# A nanobody against a gammaproteobacterial SDR oxidoreductase

A glutamate on a helix otherwise rich in valine and leucine is the most distinctive residue of the site considered here. The target is an SDR family oxidoreductase from Gammaproteobacteria, possibly a single domain of it, and the binder is a nanobody (VHH). Every structure and binding outcome below comes from computation rather than experiment.

Target sequence: SAAYFKRQQQPFSLVNISSIYGVVAPKFEIYNNTPMTMPVEYAAIKSAIQHLNKYVVSYVNDSRFRINCVSPGGIFDHQPDAFLQAYKEKTHGAGMLDVEEVVGSVLFLLSEQSRYVTGQNIIVDDGFSI

Starting nanobody: QVQLQESGGGLVQAGGSLRLSCAASGSSISNYVMGWYRQAPGKLRELVAAILSKGRTYYADSVKGRFTISRDNAKNTVYLQMNSLKAEDTAVYYCNALYLTSDYLKQYWGQGTQVTVSS

In silico complex, binder last:
């Protein structure tokens, strides 16, 4: 992406998908009595993406090049009811997201309305991480 | 892999209308967020309109009320109806297909079609 930007000399905005588990430790109790797990390598990779974006923005050092993350909370994919209820109890709203509820943040970061936003992470999790 | 081809651009007088089309191939667009972006000379590429897979739409303030995005999944095609055109709408218009999952985002771009609005 950095090489592409430098070669093209044109405005560029890139958005990566991270996760709230790259920001905060898991609330392991929501996995109790379910077959679901949260692998440690997932958290490590998602945290690394966030930091790598900051590194690249600093390296390119050009306001026309922007790279940001969106970190969604739980996205509904037919999880067990027990998990869905436990997750919802940790949110400050409706619980798990429909994937389309993340699109607004992505479109904002791709648009000129966010021209001063770079190297940042937008958390979309209905308050789960706070 | 989706490939996008725009058509319908051209020269039009201020106050006129144009309809842009974006034909997709290689994959169905039914699960994509489809959008139109534009770039005028010396300006940043900007989002003009987007339509989500379930039909929800978004518009830039500068075009709201004048432009309408629509999709026809059976024809694998997205449209931008542009009414009440102004000189500031002059730009290259690009079709965009965006695929979002919990793990990644991918974008595909068309080659662009020129729209020129004369006064």
């Amino acid at each position: 992406s950095a090489a592409y930007f430098k070669r093209q000399q044109q405005p560029f905005s890139l958005v990566n998908i991270s996760s709230i588990y790259g920001v905060v430790a898991p609330k392991f109790e929501i996995y109790n009595n379910t077959p679901m797990t949260m692998p440690v390598e997932y958290a490590a990779i998602k945290s690394a993406i966030q930091h790598l974006n900051k590194y690249v923005v600093s390296y390119v050092n050009d306001s026309r090049f922007r790279i940001n993350c969106v970190s969604p909370g739980g996205i509904f994919d037919h999880q067990p009811d027990a998990f869905l209820q436990a997750y919802k109890e940790k949110t400050h709203g409706a619980g798990m997201l429909d994937v389309e509820e993340v699109v607004g943040s992505v479109l904002f970061l791709l648009s000129e309305q966010s021209r001063y936003v770079t190297g940042q992470n937008i958390i979309v999790d209905d308050g789960f991480s706070i | 892999q989706v490939q996008l081809q725009e058509s319908g651009g051209g020269l039009v007088q201020a106050g006129g209308s144009l309809r842009l089309s974006c034909a997709a191939s290689g994959s169905s667009i039914s699960n994509y967020v489809m959008g139109w972006y534009r770039q005028a000379p010396g300006k940043l590429r900007e989002l003009v309109a987007a339509i989500l897979s379930k039909g929800r739409t978004y518009y830039a303030d500068s075009v709201k009320g004048r432009f309408t995005i629509s999709r026809d999944n059976a024809k694998n095609t997205v449209y931008l109806q542009m009414n009440s055109l102004k000189a500031e709408d002059t730009a290259v218009y690009y079709c965009n297909a965006l695929y979002l999952t919990s793990d990644y985002l991918k974008q595909y771009w068309g080659q662009g079609t020129q729209v020129t609005v004369s006064s």

Numbering is sequential along each chain and follows no antibody scheme. Each trial makes one or more replacements in the best design so far, the incumbent, and is compared with it.

## The helix face around target V103 and L107

Trial 1 makes A50→P in CDR2, where the alanine only grazes target L107. If this replacement is made, binding is predicted to be comparable. The proline rests more fully on L107, but binder Y58 loses its contact with that leucine. One nonpolar contact seems to be traded for another, and the starting design remains the incumbent.

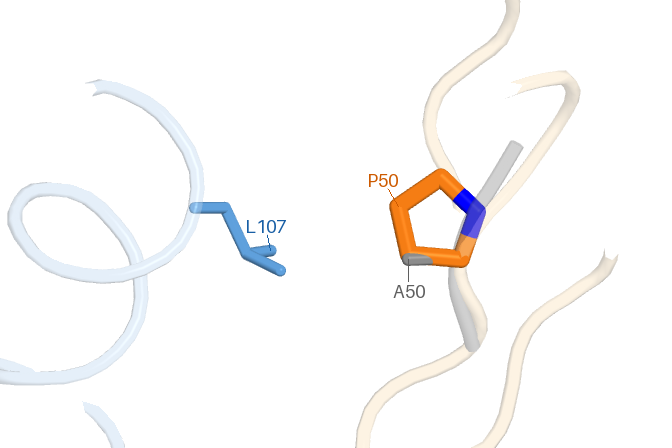
Binder A50→P beside target L107, with the old side chain gray, the new one orange and target residues blue, as in all close-ups. These views use one predicted model apiece and draw its polar contacts as dashes; some don't hold up in repeat predictions, and the text doesn't count them.

Trial 2 combines V33→P in CDR1 with L100→Y and L105→A in CDR3. Binder V33 lies against target V103, L100 against target I17, V99, V102 and V103, and L105 against target V15, I17 and V106. Upon these replacements, the complex is predicted to form far less readily. No reliable pose emerges, and the variant is dropped. Tyrosine may crowd one hydrophobic patch while alanine underfills the next and proline constrains CDR1, but these effects cannot be separated.

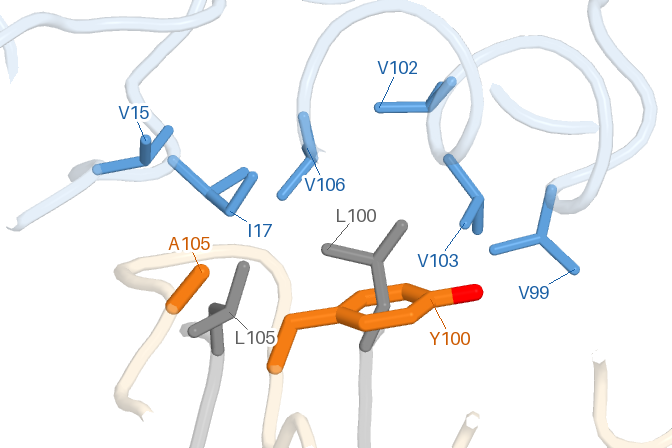
Binder L100→Y and L105→A with target V15, I17, V99, V102, V103 and V106.

Trial 3 makes L52→F, at a CDR2 leucine that sits against target E100 and V103. Predicted binding deteriorates relative to the incumbent. The phenylalanine keeps these contacts and reaches target L107, while binder L98 meets target V103 and binder Y58 leaves L107. The ring may displace its neighbour, although Y58 loses the same contact at no evident cost in trial 1, so the contacts do not fully explain the decline. Leucine stays.

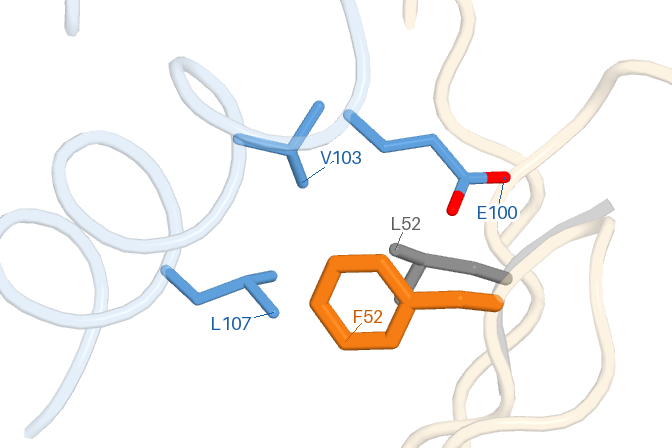
Binder L52→F with target E100, V103 and L107.

## The patch around target V106 and the E100 edge

Trial 4 makes L105→V, shortening the CDR3 side chain that spans target strand residues V15 and I17 and helix residue V106. Computationally, this variant binds comparably to the incumbent. Valine holds V15 and V106 but no longer reaches I17. Binder D103 exchanges its backbone hydrogen bond to target K46 for a salt bridge, and binder L47 and Y58 come away from target L107. A smaller aliphatic group apparently suffices here, but it offers no gain and is not kept.

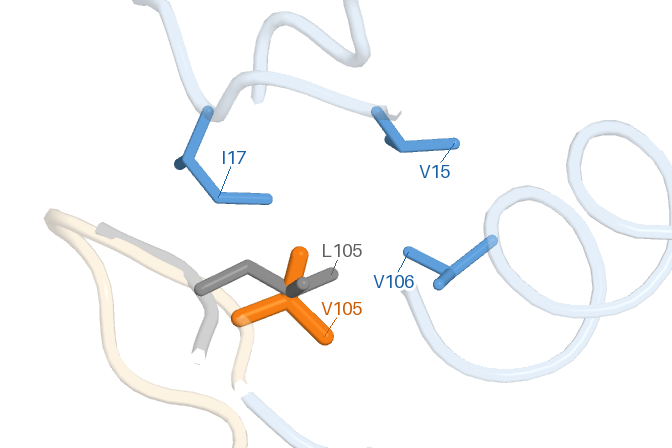
Binder L105→V with target V15, I17 and V106.

Trial 5 makes S53→R in CDR2, where the serine hydrogen-bonds to target E100 through both backbone and side chain. With this replacement, the binder is expected to bind much as before. Arginine lies along E100 and forms a salt bridge with it, and framework D61 gains a hydrogen bond to target Q113. The ion pair probably just compensates for the serine's lost hydrogen bonds, and the incumbent stands.

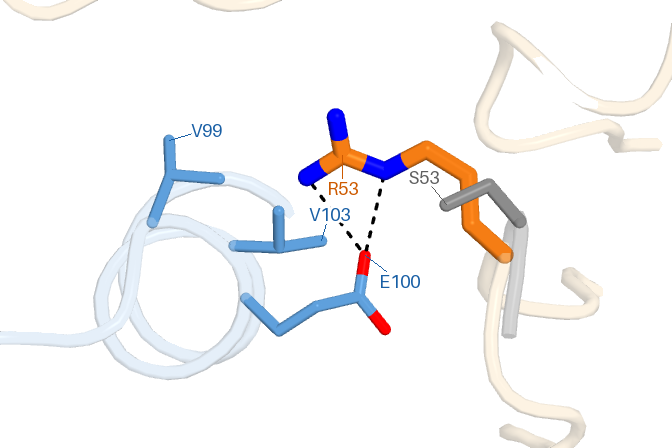
Binder S53→R with target V99, E100 and V103.

Trial 6 makes L105→D, again at the leucine covering target V15, I17 and V106. If aspartate is placed here, predicted binding is far poorer. The model finds no dependable pose, and the replacement is discarded. Since valine is tolerated, shortening alone is an unlikely cause. More probably, a carboxylate pays heavily for shedding water among nonpolar side chains that offer it no partner.

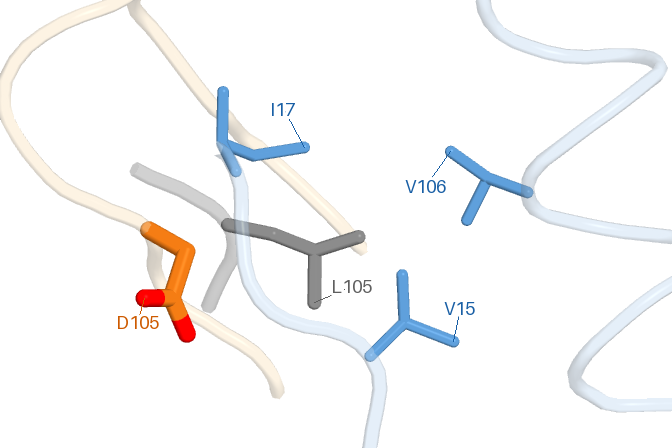
Binder L105→D, laid onto the earlier design's pose, with target V15, I17 and V106.

## The surface around target I17, V99 and V103

Trial 7 combines S53→A, Y58→N and L100→F. Binder S53 hydrogen-bonds to target E100, Y58 leans on target L107, and L100 nestles among target I17, V99, V102 and V103. Upon these replacements, the modelled complex forms less readily. Alanine retains only the backbone bond to E100, asparagine makes no lasting contact, and phenylalanine keeps V99 and V102 while losing I17 and V103. A flat ring may fit this hollow less well than a branched chain, but any of these losses could contribute. None of the replacements is retained.

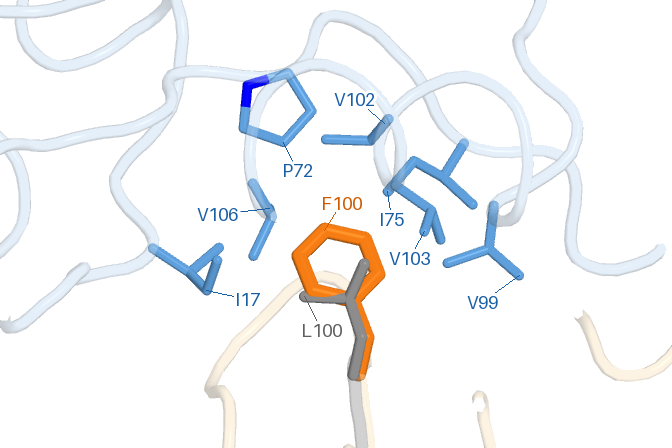
Binder L100→F with target I17, P72, I75, V99, V102, V103 and V106.

Trial 8 makes L100→I, S102→H and Q107→N, all in CDR3. The leucine occupies the hollow between target I17 and the helix valines, the serine touches target I75, and the glutamine lies on target L110. Predicted binding holds steady against the incumbent. Isoleucine brushes target I17, V99, V103 and V106, histidine skims target I17, S18, Y42, K46 and I75, and asparagine only just reaches L110. Binder L98 now packs against L110, and binder D103 forms a salt bridge with K46. These gains may offset the looser packing, and the incumbent is unchanged.

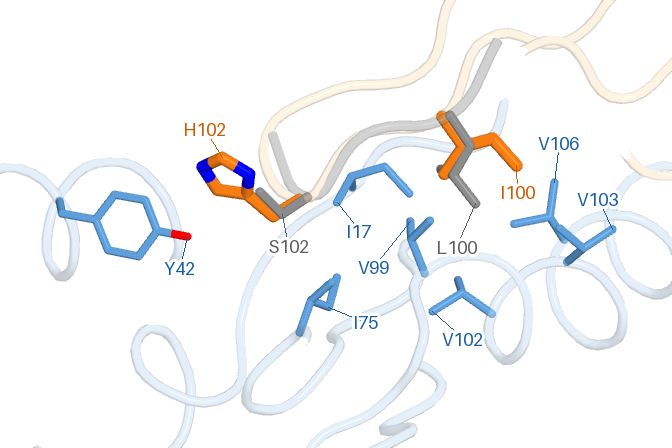
Binder L100→I and S102→H with target I17, Y42, I75, V99, V102, V103 and V106.

Trial 9 combines K54→W, L100→S and D103→G. Binder K54, in CDR2, pairs with target D98 and lies against target E100. Binder L100 fills the hydrophobic hollow, and the backbone of binder D103 hydrogen-bonds to target K46. Computationally, this variant binds far less favorably than the incumbent. It has no trustworthy pose and is set aside. Removing a salt bridge, emptying the hollow and making CDR3 more flexible could each be costly, and their shares are unknown.

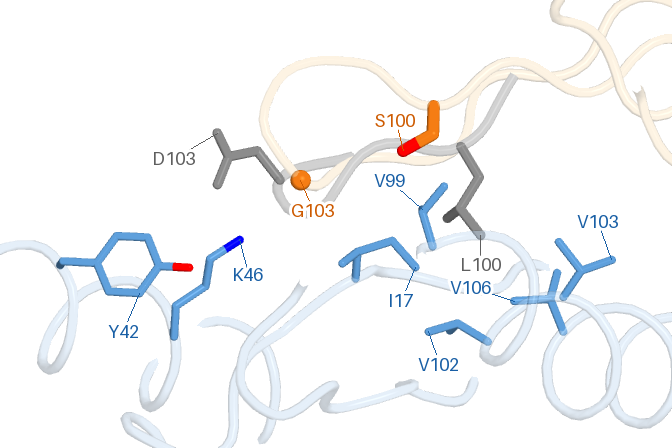
Binder L100→S and D103→G, laid onto the earlier design's pose, with target I17, Y42, K46, V99, V102, V103 and V106.

Trial 10 makes V33→T, at the CDR1 valine resting on target V103. With threonine, the binder is predicted to bind about as it did. The contact with V103 persists, presumably because threonine has nearly the shape of valine and keeps a methyl group for packing. The starting design is still the incumbent.

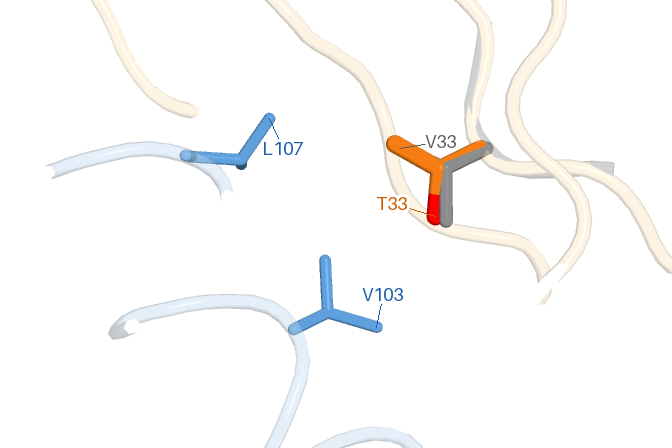
Binder V33→T with target V103 and L107.

## The target G73–I75 loop and its surroundings

Trial 11 makes S102→Q, at the CDR3 serine that touches target I75. If this replacement is made, binding is predicted to be better. Glutamine still packs against I75 and adds hydrogen bonds to the backbone of target G73 and I75. Its length and terminal amide probably let it reach main-chain groups that are too distant for serine. The replacement is carried forward, and this variant becomes the incumbent.

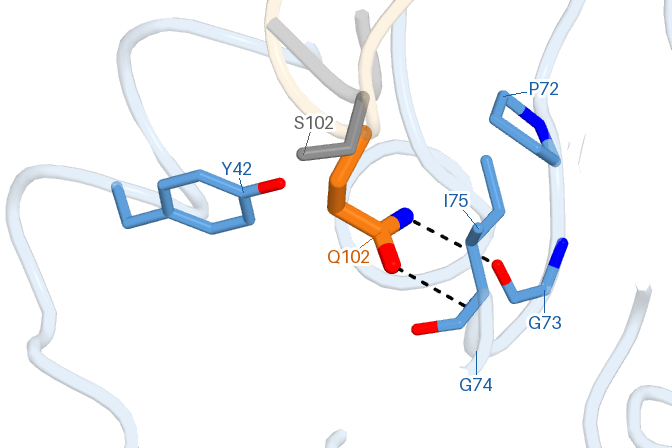
Binder S102→Q with target Y42, P72, G73, G74 and I75.

Trial 12 combines L52→F, T101→P and Y104→W. Binder L52 contacts target E100 and V103, while in CDR3, T101 lightly touches target I17 and I75 and Y104 grazes I17. Upon these replacements, the complex is expected to form far less readily. No convincing pose is found, and the incumbent stays. L52→F is already unfavorable alone in the starting design. The greater decline here suggests that the proline, the tryptophan or both also disturb CDR3 on either side of binder Q102.

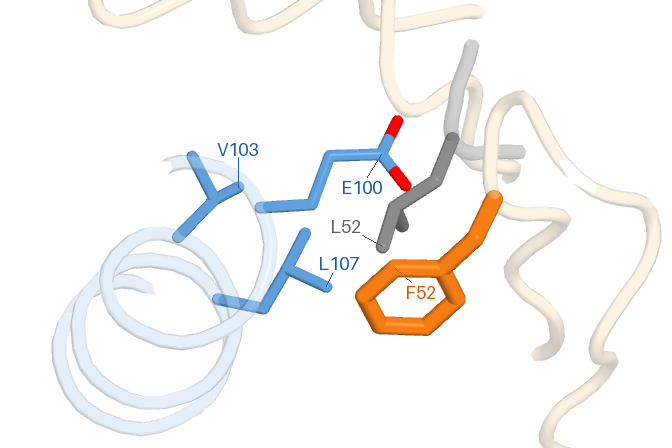
Binder L52→F with target E100, V103 and L107.

Trial 13 combines L52→F, L100→S and D103→W. The leucines share target V103, with L52 also on target E100 and L100 also on target I17, V99 and V102. Binder D103 hydrogen-bonds to target Y42 and, through its backbone, to target K46. Predicted binding deteriorates sharply from that of the incumbent.

Phenylalanine contacts E100 and target L107 but not V103, and serine scarcely reaches the walls of the hollow. Tryptophan keeps the backbone bond to K46 but packs against Y42 without hydrogen-bonding to it. Binder K54 leaves E100 and binder Y58 leaves L107, while framework Y37, L44 and R45 gain contacts with target L110, R115 and E112, respectively. These peripheral gains apparently cannot make up for weaker central packing, though no single replacement can be blamed. The variant is dropped.

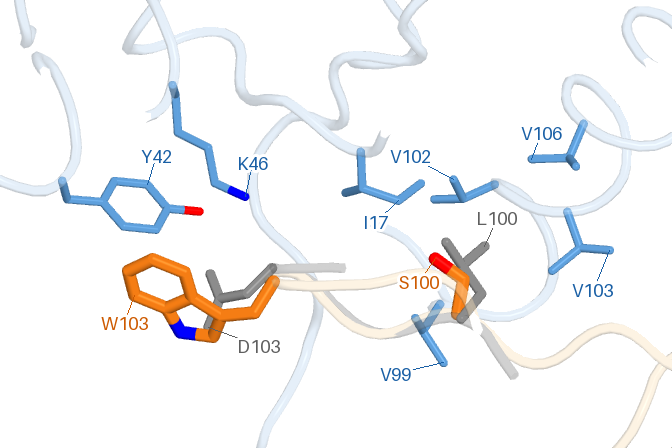
Binder L100→S and D103→W with target I17, Y42, K46, V99, V102, V103 and V106.

## The target strand and adjoining helix

Trial 14 makes L105→P, at a leucine that in the incumbent contacts target I17 and V106. Computationally, the variant binds much less favorably. Proline touches both residues and target V15, but the pose shifts. Binder L100 moves off target I17 and V99 onto V106, and binder A50 leaves target L107. New backbone hydrogen bonds link binder Q102 to target K46 and binder D103 to I17. Proline's restricted backbone probably reshapes CDR3 and unseats L100, so nonpolar character alone seems insufficient at binder position 105. Leucine is retained.

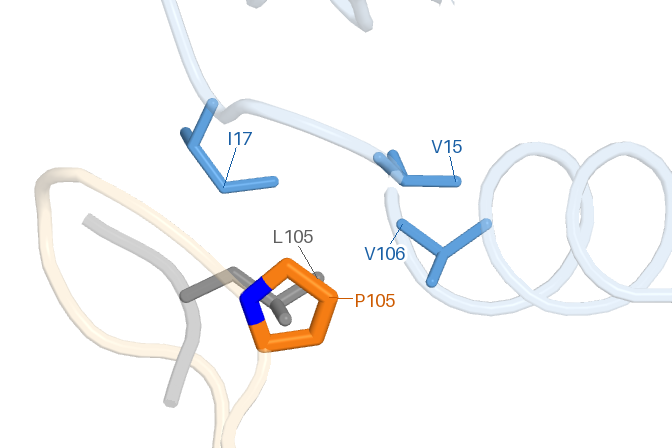
Binder L105→P with target V15, I17 and V106.

Trial 15 combines L52→W, Y58→L and L100→R. Binder L52 lies on target E100 and V103, Y58 on target L107, and L100 among target I17, V99, V102 and V103. With these replacements, the binder is predicted to bind far less avidly. No credible pose results, and the incumbent stands. A charge in the hydrophobic hollow is a plausible cause, as is a large ring at binder position 52, but the trial isolates neither.

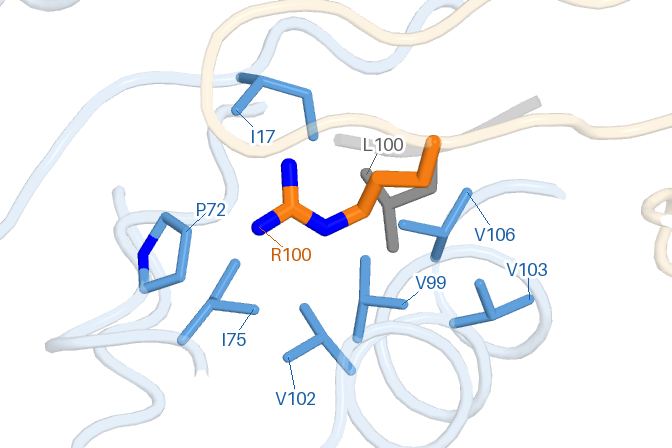
Binder L100→R with target I17, P72, I75, V99, V102, V103 and V106.

Trial 16 combines V33→T, S53→N and Y104→I. Binder V33 rests on target V103, S53 hydrogen-bonds to target E100 through backbone and side chain, and Y104 grazes target I17. If these replacements are made, predicted binding is better. Threonine keeps V103, asparagine keeps only the backbone bond to E100, and isoleucine still just touches I17.

The gains appear elsewhere. Binder D103 packs against target Y42 and trades its backbone bond to target K46 for a salt bridge, and binder L105 regains target V15. A smaller neighbour at position 104 might let these residues settle, and V33→T alone is neutral in trial 10. However, the same salt bridge appears without benefit in trials 4 and 8, so the cause remains uncertain. All three replacements are carried forward.

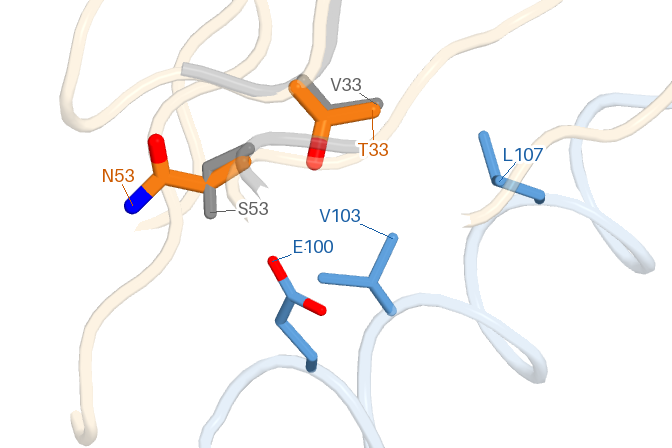
Binder V33→T and S53→N with target E100, V103 and L107.

## The interface as a whole

The best design is that of trial 16, which carries V33→T, S53→N, S102→Q and Y104→I. It is predicted to bind far better than the starting nanobody, with moderate confidence in the modelled interface.

Final nanobody: QVQLQESGGGLVQAGGSLRLSCAASGSSISNYTMGWYRQAPGKLRELVAAILNKGRTYYADSVKGRFTISRDNAKNTVYLQMNSLKAEDTAVYYCNALYLTQDILKQYWGQGTQVTVSS

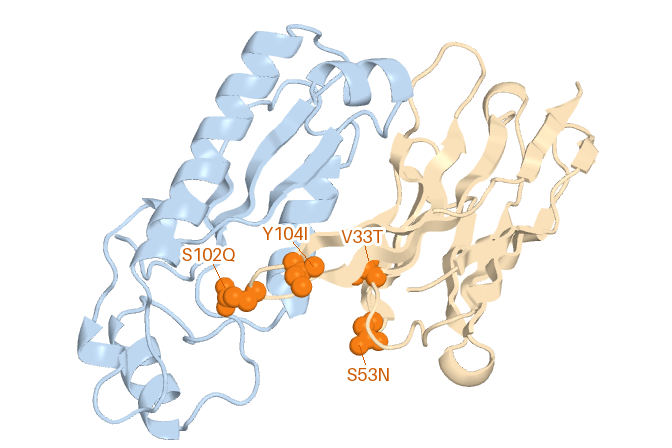
The whole final complex, with the target pale blue, the binder pale orange and side chains that differ from the start as orange spheres.

The predictions favor aliphatic side chains on the target's hydrophobic strand and helix. Binder L100 covers target I17, V99, V102 and V103, and binder L105 covers target V15, I17 and V106. Valine is tolerated at binder position 105, as is isoleucine at 100 alongside other replacements. Further along the helix, binder L52 and a valine or threonine at 33 meet target V103, while binder A50 and Y58 meet target L107.

Around this core, the predictions favor polar partners. The clearest is glutamine at binder position 102, bonding to the backbone of target G73 and I75. In the best design, binder D103 engages target Y42 and K46, binder K54 and R56 pair with target D98 and E101, and the backbone of binder residues 53 and 54 bonds to target E100. These contacts are not shown individually to be necessary, and position 53 accepts varied side chains.

The predictions disfavor aspartate or proline at binder position 105 and phenylalanine at 52, each tested alone. Aromatic residues, serine and arginine at binder position 100 also appear best avoided, although that evidence comes only from combined replacements.